# An antibody Fv against a phage minor tail protein

A tryptophan juts from the end of a helix in the target, a minor tail protein from an unclassified Weaselvirus, and the starting antibody Fv folds its light-chain loops around it. All structures and binding effects here are computed estimates, untested by experiment.

Target: MSNLLDELAALAEEAKKVSEAEEGVAWDLERVGGYHSAYADSFSDTILALTLWQVPVASLVAVYSSPENESKIDQFLDESEDYTISYTDGYKAGIQAVLKVLKEKA

Starting design: VH: QVQLVQSGAEVKKPGASVKLSCKASGYTFTDSAIHWVRQAPGQSLEWLGWILAYNGETQYSQKFQDRVTITRDTSARTSYMELSSLRSGDTAVYFCARYGAGPSDDNGDYWGKGTLVTVSS VL: DIQMTQSPDSLAVSLGERATINCKSSQSVFYSFILRNMLAWYQQKPGQPPKVLIYWASNRYSGVPDRFSASGSGTDFTLTISSLQAADVAVYYCHQQGRDSHTFGQGTKVEIK

Computed backbone of the complex, before any changes:
């Protein structure tokens, strides 16, 4: 578990660095909830699920692998009005990247 | 077996601080969070905050965020909660808890027995 | 912080009858990335720490009697005791266990009529 958490945290931090490097453009309407910040958020959310909520790794693999999960993420993000299409795409890409890491530990 | 052992009862005067401890055993301390919850006599449960044992990240109740500090020592497998600027309304039993892991945990949550803190002049 | 409101505040039910407790959150507690409502139900008896009965809105922990059931999604949740027993006299709390703050409802006292 701690090796998995360290790996996820390192990947989340790397994605945050990419997001911060892109924040210099004031007219970029994707900056709040943009692609790279969403990618990092998916790793951070996974860490919280594993630690705060203690969701088993196998349960996350099953959820993240399901077409239902991707569809529910789209629906929720579309309905909240706080998120852009770019954020949605970044979050889903992050979930798939996390899934690869989780499967390697399984 | 999972066990959370809390420090003993405290009596404090208004304006003082209190620091309570919660020692965990029977599980991998760094895999989960510790929650601090209090209950004044005859009153509802009141969540104070959580700490992730893994990295020390905390989240506090908005009501208490100016007065509460939660920490942990991973080598001692212990969480601490400090509440400052005590007042009579802080008289309560203070619990620490490790929430259960859903389908992978037959017994649900694990709670300490609680520590009574009495604030009186 | 998300506000949790229970109803009723107290409830008197005859032995063997159904007890129903409602809980409403000020914001959704559904997390789509894991497909879960982060809502738990707790039982507390005098002088004891709380005991969790239900996790993820509707799942019983092992050892919790079948007469306890729970349902709901998003913001509206229900705990049902299908046939009240003397051992069920307690205060019941809903508790949202979301990403940030975790909050309790004010509690519902269940008594035998």
């Amino acid at each position: 578990m701690s090796n998995l958490l360290d790996e996820l945290a390192a990947l989340a931090e790397e994605a945050k660095k990419v997001s911060e490097a892109e924040e210099g453009v004031a007219w970029d309407l994707e900056r709040v909830g943009g692609y790279h910040s969403a990618y990092a958020d998916s790793f951070s959310d996974t860490i919280l699920a594993l630690t705060l909520w203690q969701v088993p790794v196998a349960s996350l693999v099953a959820v993240y692998s399901s077409p239902e999960n991707e569809s529910k993420i789209d629906q929720f993000l579309d309905e909240s009005e706080d998120y852009t299409i770019s954020y949605t795409d970044g979050y889903k890409a992050g979930i798939q990247a996390v899934l690869k890491v989780l499967k390697e530990k399984a | 077996q999972v066990q959370l052992v809390q420090s003993g009862a405290e009596v404090k005067k208004p304006g003082a601080s209190v620091k309570l401890s919660c020692k965990a055993s029977g599980y991998t301390f760094t895999d989960s969070a510790i929650h601090w919850v209090r209950q004044a006599p005859g009153q509802s449960l009141e969540w104070l905050g959580w700490i992730l044992a893994y990295n020390g990240e905390t989240q506090y109740s908005q009501k208490f965020q100016d007065r509460v500090t939660i920490t942990r020592d991973t080598s001692a497998r212990t969480s601490y909660m400090e509440l400052s600027s005590l007042r009579s309304g802080d008289t309560a039993v203070y619990f620490c808890a490790r929430y259960g892991a859903g389908p992978s945990d037959d017994n649900g949550d694990y709670w300490g027995k609680g520590t009574l803190v009495t604030v009186s002049s | 912080d998300i506000q949790m409101t229970q109803s009723p505040d107290s409830l008197a039910v005859s032995l063997g009858e159904r007890a129903t407790i409602n809980c409403k959150s000020s914001q959704s507690v559904f997390y789509s990335f894991i497909l879960r409502n982060m809502l738990a139900w707790y039982q507390q008896k005098p002088g004891q720490p709380p005991k969790v009965l239900i996790y993820w809105a509707s799942n019983r922990y092992s050892g919790v009697p079948d007469r306890f059931s729970a349902s709901g999604s998003g913001t509206d949740f229900t705990l049902t005791i299908s046939s009240l027993q003397a051992a069920d006299v307690a205060v019941y709390y809903c508790h949202q266990q979301g990403r940030d703050s975790h909050t309790f409802g004010q509690g519902t006292k269940v008594e035998i009529k």

Numbering runs sequentially along each chain. Each step mutates the reference, the best design so far.

## Around target W53 and L52

With heavy-chain W50M and light-chain I34L, the predicted verdict is weaker binding. The methionine still meets target L52, and the leucine keeps target W53 while adding A49. No contact disappears, so the contacts do not explain the decline.

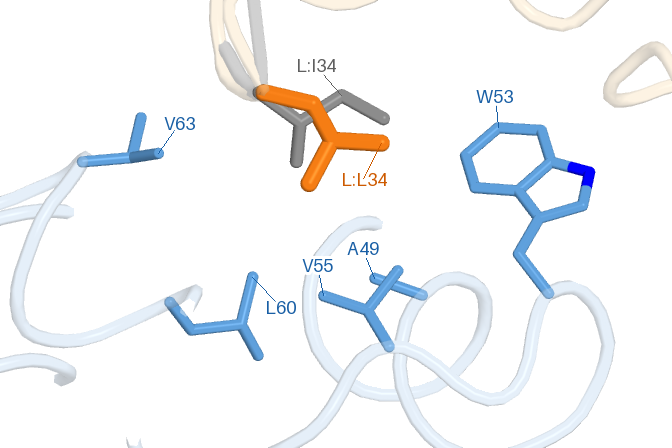
Light-chain I34L with target A49, W53, V55, L60 and V63; in all close-ups the old side chain is gray, the new one orange and the target blue. Throughout, dashed lines are the polar contacts of just the one model drawn; the text follows the consensus of the predictions, so the two can differ.

The binder with heavy-chain S32E and L52Y is a weaker predicted hit than the reference. The glutamate only grazes target Q54, where serine sat snugly, and the tyrosine leaves target L52 for L5 and T51. Heavy-chain A33 also loses target L52, and heavy-chain R98 its hydrogen bond to Q54. The larger side chains may displace their neighbors.

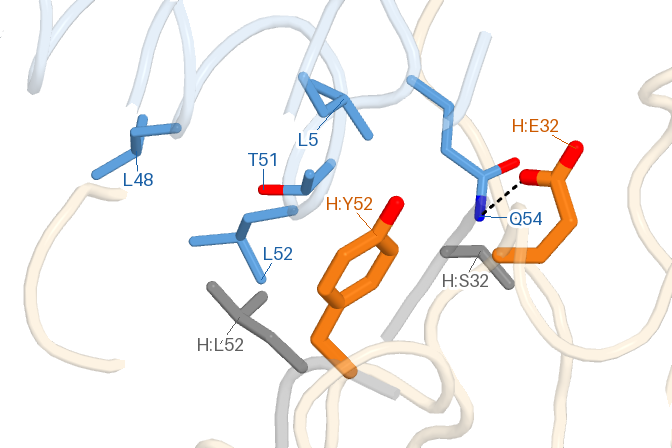
Heavy-chain L52Y and S32E with target L5, T51, L52 and Q54.

Light-chain I34Y yields a looser binder in the model. Isoleucine lay against target W53, whereas tyrosine reaches to V55 and L60. Nearby in CDR-L1, S32 lets go of target N69 and K72, and F33 of A49, suggesting that the ring fits poorly here.

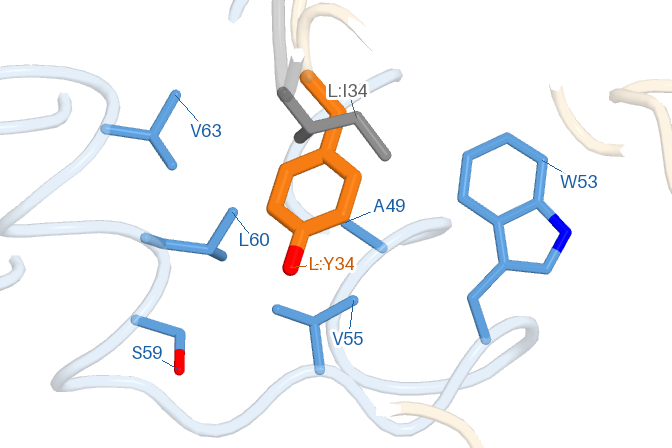
Light-chain I34Y with target A49, W53, V55 and L60.

## The heavy-chain edge, from target L5 to Q54

When heavy-chain Y54E and R98G are modeled, the complex is about as stable as before. The tyrosine's hydrogen bonds to target L5 and D6 give way to a carboxylate near the like-charged D6, and glycine drops arginine's bond to target Q54. Light-chain W56 gains target V55, but that hardly explains the tolerance. These polar contacts may contribute little.

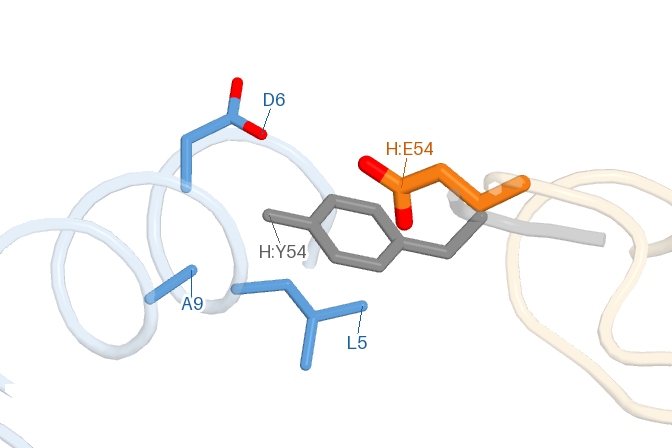
Heavy-chain Y54E with target L5, D6 and A9.

Next come heavy-chain Y99N and G100F, with predicted affinity roughly maintained. In CDR-H3, position 99 trades a backbone hydrogen bond to target Q54 for packing, and the phenylalanine finds no lasting partner. Heavy-chain P103 picks up target P56 while R98 releases Q54, perhaps an even exchange.

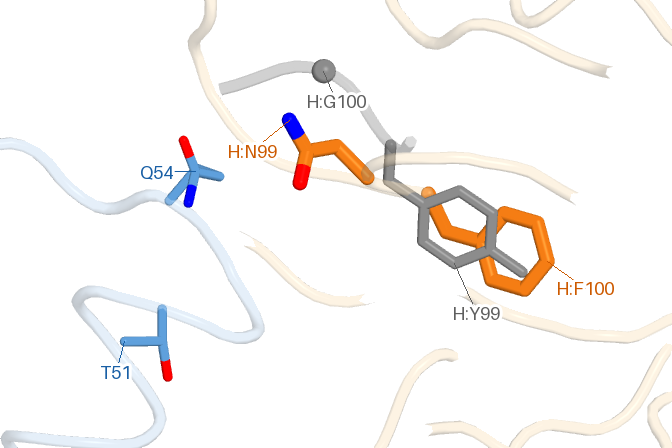
Heavy-chain Y99N and G100F with target T51 and Q54.

If heavy-chain L52Y and Y54F are introduced, binding is expected to suffer. In CDR-H2, the new tyrosine again abandons target L52, this time for T51. The phenylalanine rests on target D6 without the old hydrogen bonds or packing against L5. Since losing those was tolerated earlier, position 52 is the likelier cause, though it is never mutated alone.

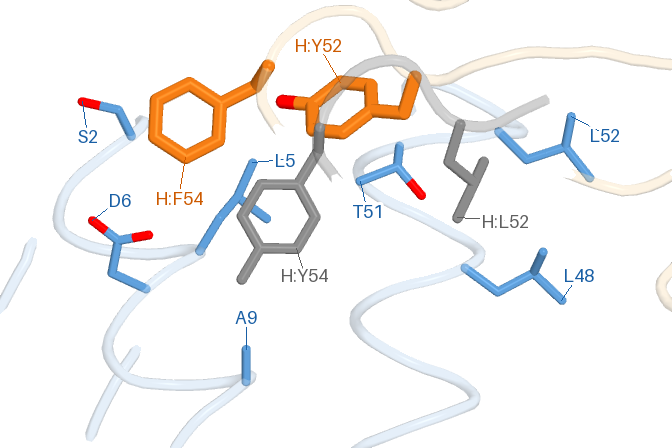
Heavy-chain Y54F and L52Y with target L5, D6, T51 and L52.

## Target D45 and the flanks of W53

Light-chain R99K gives a stronger predicted hit and becomes the reference. Arginine in CDR-L3 formed a salt bridge with target D45 and leaned on L48. Lysine keeps the bridge and packs against D45 and W53 instead. Its slimmer tip probably fits better between the acid and the indole.

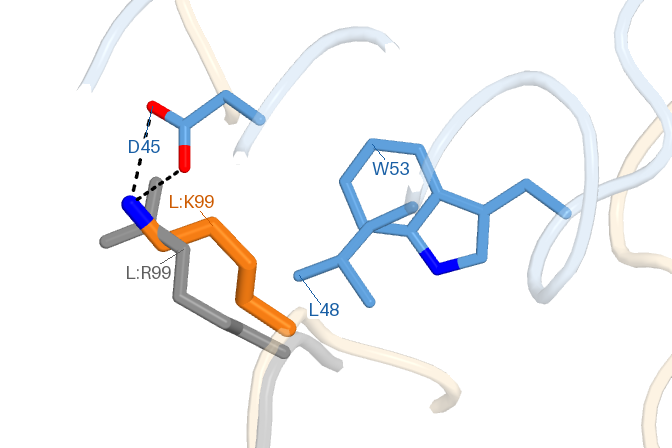
Light-chain R99K with target D45, L48 and W53.

Heavy-chain G100Q with light-chain G98V loosens the modeled complex. The glutamine settles against target Q54, which glycine only brushed, but light-chain position 98 loses its backbone hydrogen bond to target W53. Light-chain S32 also releases N69 and K72. A branched valine may be unable to adopt glycine's backbone shape, though either mutation could contribute.

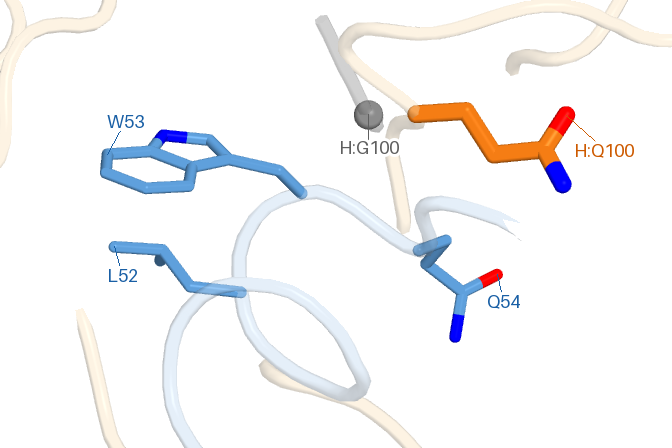
Heavy-chain G100Q with target L52, W53 and Q54.

When light-chain F33Y and M38L are modeled, the complex is destabilized. Leucine keeps methionine's contact with target W53. The tyrosine holds D45 and W53 but loses phenylalanine's other partners, target A49, Y64, Y91 and N69, and light-chain Y31 slips off W53. This largely nonpolar pocket may have no room for a hydroxyl.

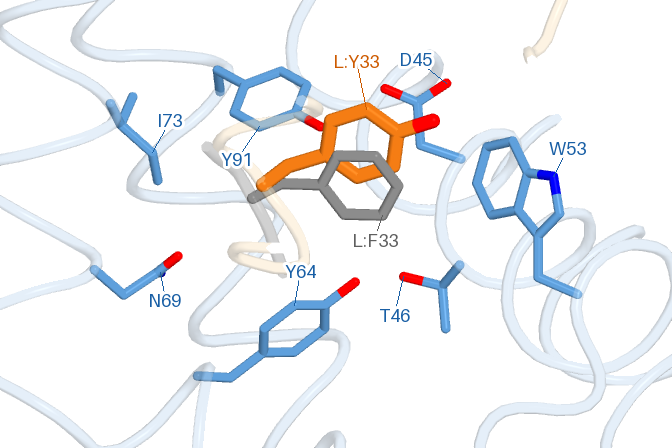
Light-chain F33Y with target D45, W53, Y64, N69 and Y91.

For light-chain Y31K and L35I, predicted affinity worsens. Lysine still lies on target W53 but offers no aromatic face, while isoleucine retains target V63 and K72 and gives up E68 and N69. The bond from light-chain G98 to W53 also goes. Both side chains plausibly fit less well, but their effects cannot be separated.

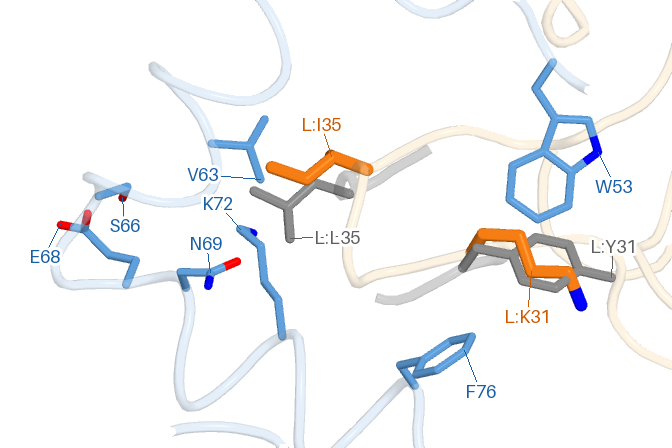
Light-chain L35I and Y31K with target W53, V63, E68, N69 and K72.

## The tips of CDR-H1, CDR-L1 and CDR-H2

With heavy-chain S32L, the predicted verdict is little change, so it is not kept. Leucine packs against target Q54, which serine only skims in this reference. Backbone hydrogen bonds appear from heavy-chain A33 to target T51 and from N107 and G108 to Q54. They bring no evident benefit, perhaps because they merely replace bonds to water.

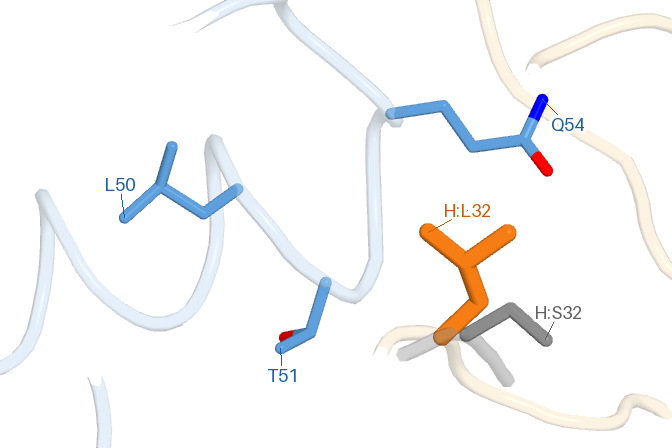
Heavy-chain S32L with target L50, T51 and Q54.

The binder with light-chain V29L and S32F is a stronger predicted hit and takes over as the reference. Position 29 has no persistent target contact before or after. Position 32 leaves target N69 and K72 and lays its new ring on I73, F76, L77 and Y91, with light-chain F30 joining at F76. Covering this hydrophobic patch probably outweighs light-chain F33's loss of Y64 and N69, although V29L could help by shaping the loop.

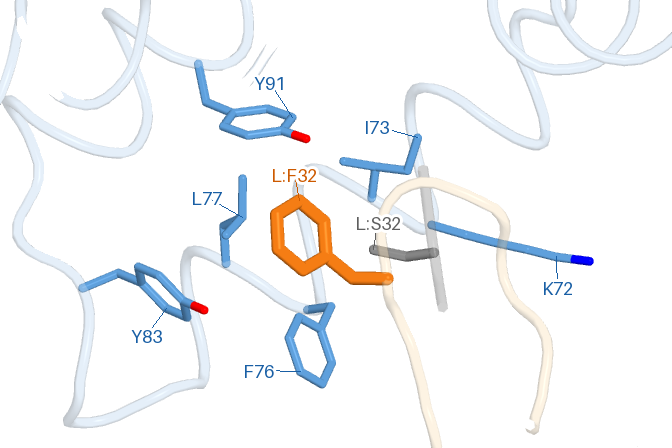
Light-chain S32F with target I73, F76, L77 and Y91.

Heavy-chain L52I and P103N yield a tighter binder in the model, and both carry forward. Isoleucine keeps target L52 and adds T51, unlike tyrosine, which traded L52 away. Across the interface, light-chain F33 gains a backbone hydrogen bond to target Y64. Position 103 stays clear of the target, so the isoleucine is the more visible explanation, but an indirect effect of removing proline remains possible.

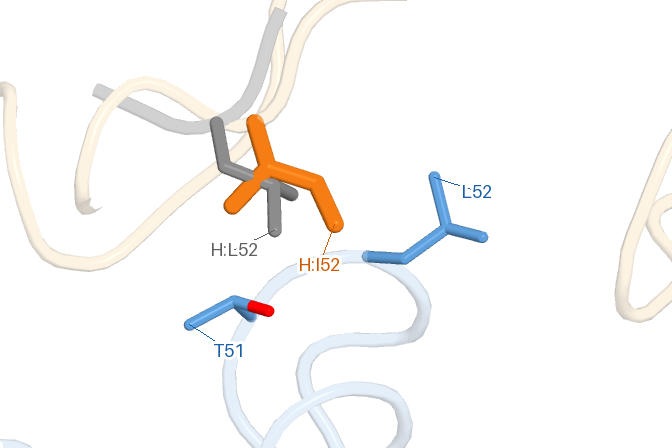
Heavy-chain L52I with target T51 and L52.

## CDR-L1 between target W53 and I73

When light-chain L35A is modeled, the complex is less stable. Leucine spanned target V63, N69, K72 and I73, whereas alanine reaches only V63, and light-chain F33 loses its bond to Y64. This mutation stands alone, so it suggests that leucine's reach matters.

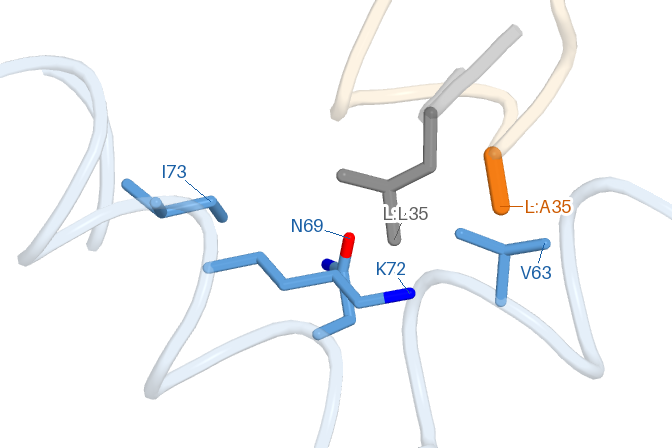
Light-chain L35A with target V63, N69, K72 and I73.

Heavy-chain I52L and light-chain F33H lower the predicted affinity. The restored leucine loses target T51. Histidine keeps target D45, W53 and Y91, but the backbone bond to Y64 disappears. As with tyrosine, a more polar ring may suit this pocket poorly, though the heavy-chain reversion could share responsibility.

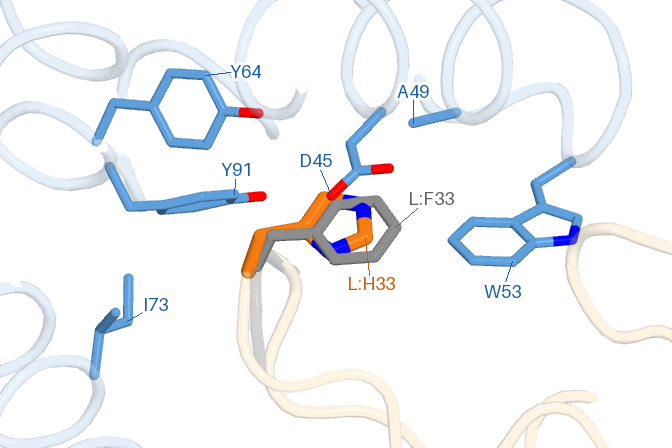
Light-chain F33H with target D45, W53, Y64 and Y91.

If light-chain I34T is introduced, binding is expected to weaken. Threonine still touches target W53, but light-chain F30 loses F76, light-chain F33 its bond to Y64, and heavy-chain I52 its hold on target L52. Threonine shares isoleucine's branching but is smaller and polar. Together with the leucine and tyrosine results, this suggests that both shape and hydrophobicity count here.

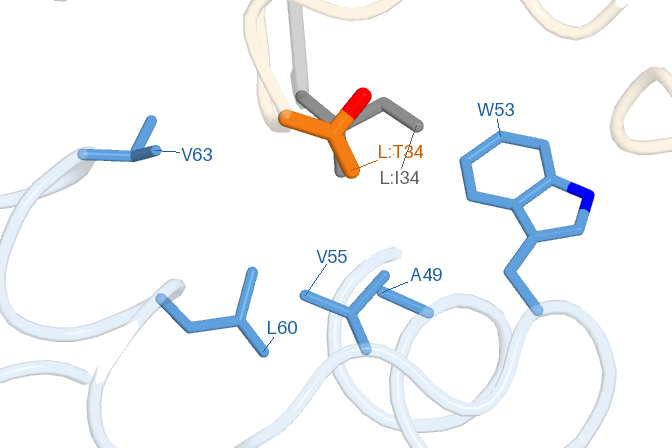
Light-chain I34T with target A49, W53, V55 and L60.

## What this target wants

The best design carries heavy-chain L52I and P103N and light-chain V29L, S32F and R99K. It is predicted to bind far better than the start, with a confidently modeled interface.

Final design: VH: QVQLVQSGAEVKKPGASVKLSCKASGYTFTDSAIHWVRQAPGQSLEWLGWIIAYNGETQYSQKFQDRVTITRDTSARTSYMELSSLRSGDTAVYFCARYGAGNSDDNGDYWGKGTLVTVSS VL: DIQMTQSPDSLAVSLGERATINCKSSQSLFYFFILRNMLAWYQQKPGQPPKVLIYWASNRYSGVPDRFSASGSGTDFTLTISSLQAADVAVYYCHQQGKDSHTFGQGTKVEIK

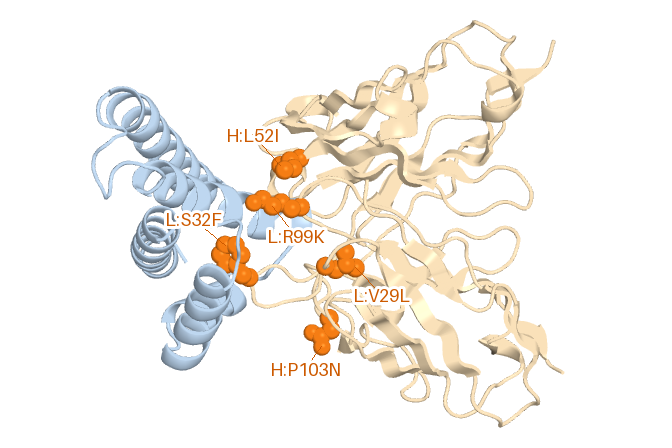
The final complex, with the target pale blue, the binder pale orange and the side chains that differ from the start as orange spheres.

The predictions favor a hydrophobic CDR-L1 that encloses target W53 and extends along the neighboring helices. In the light chain, that means Y31 and I34 against the indole, F32 on the patch around target F76, F33 between W53 and Y91, and L35 spanning V63 to I73. Light-chain CDR-L3 is best served by G98, bonding to W53 through its backbone, and a lysine at 99 paired with target D45.

In the heavy chain, the models prefer a compact aliphatic residue at 52, covering target T51 and L52, while polar contacts to target D6 and Q54 appear negotiable. They disfavor a different size or added polarity at light-chain 34 and truncation at light-chain 35. On the weaker evidence of paired mutations, they also disfavor polar rings at light-chain 33, valine at light-chain 98 and tyrosine at heavy-chain 52.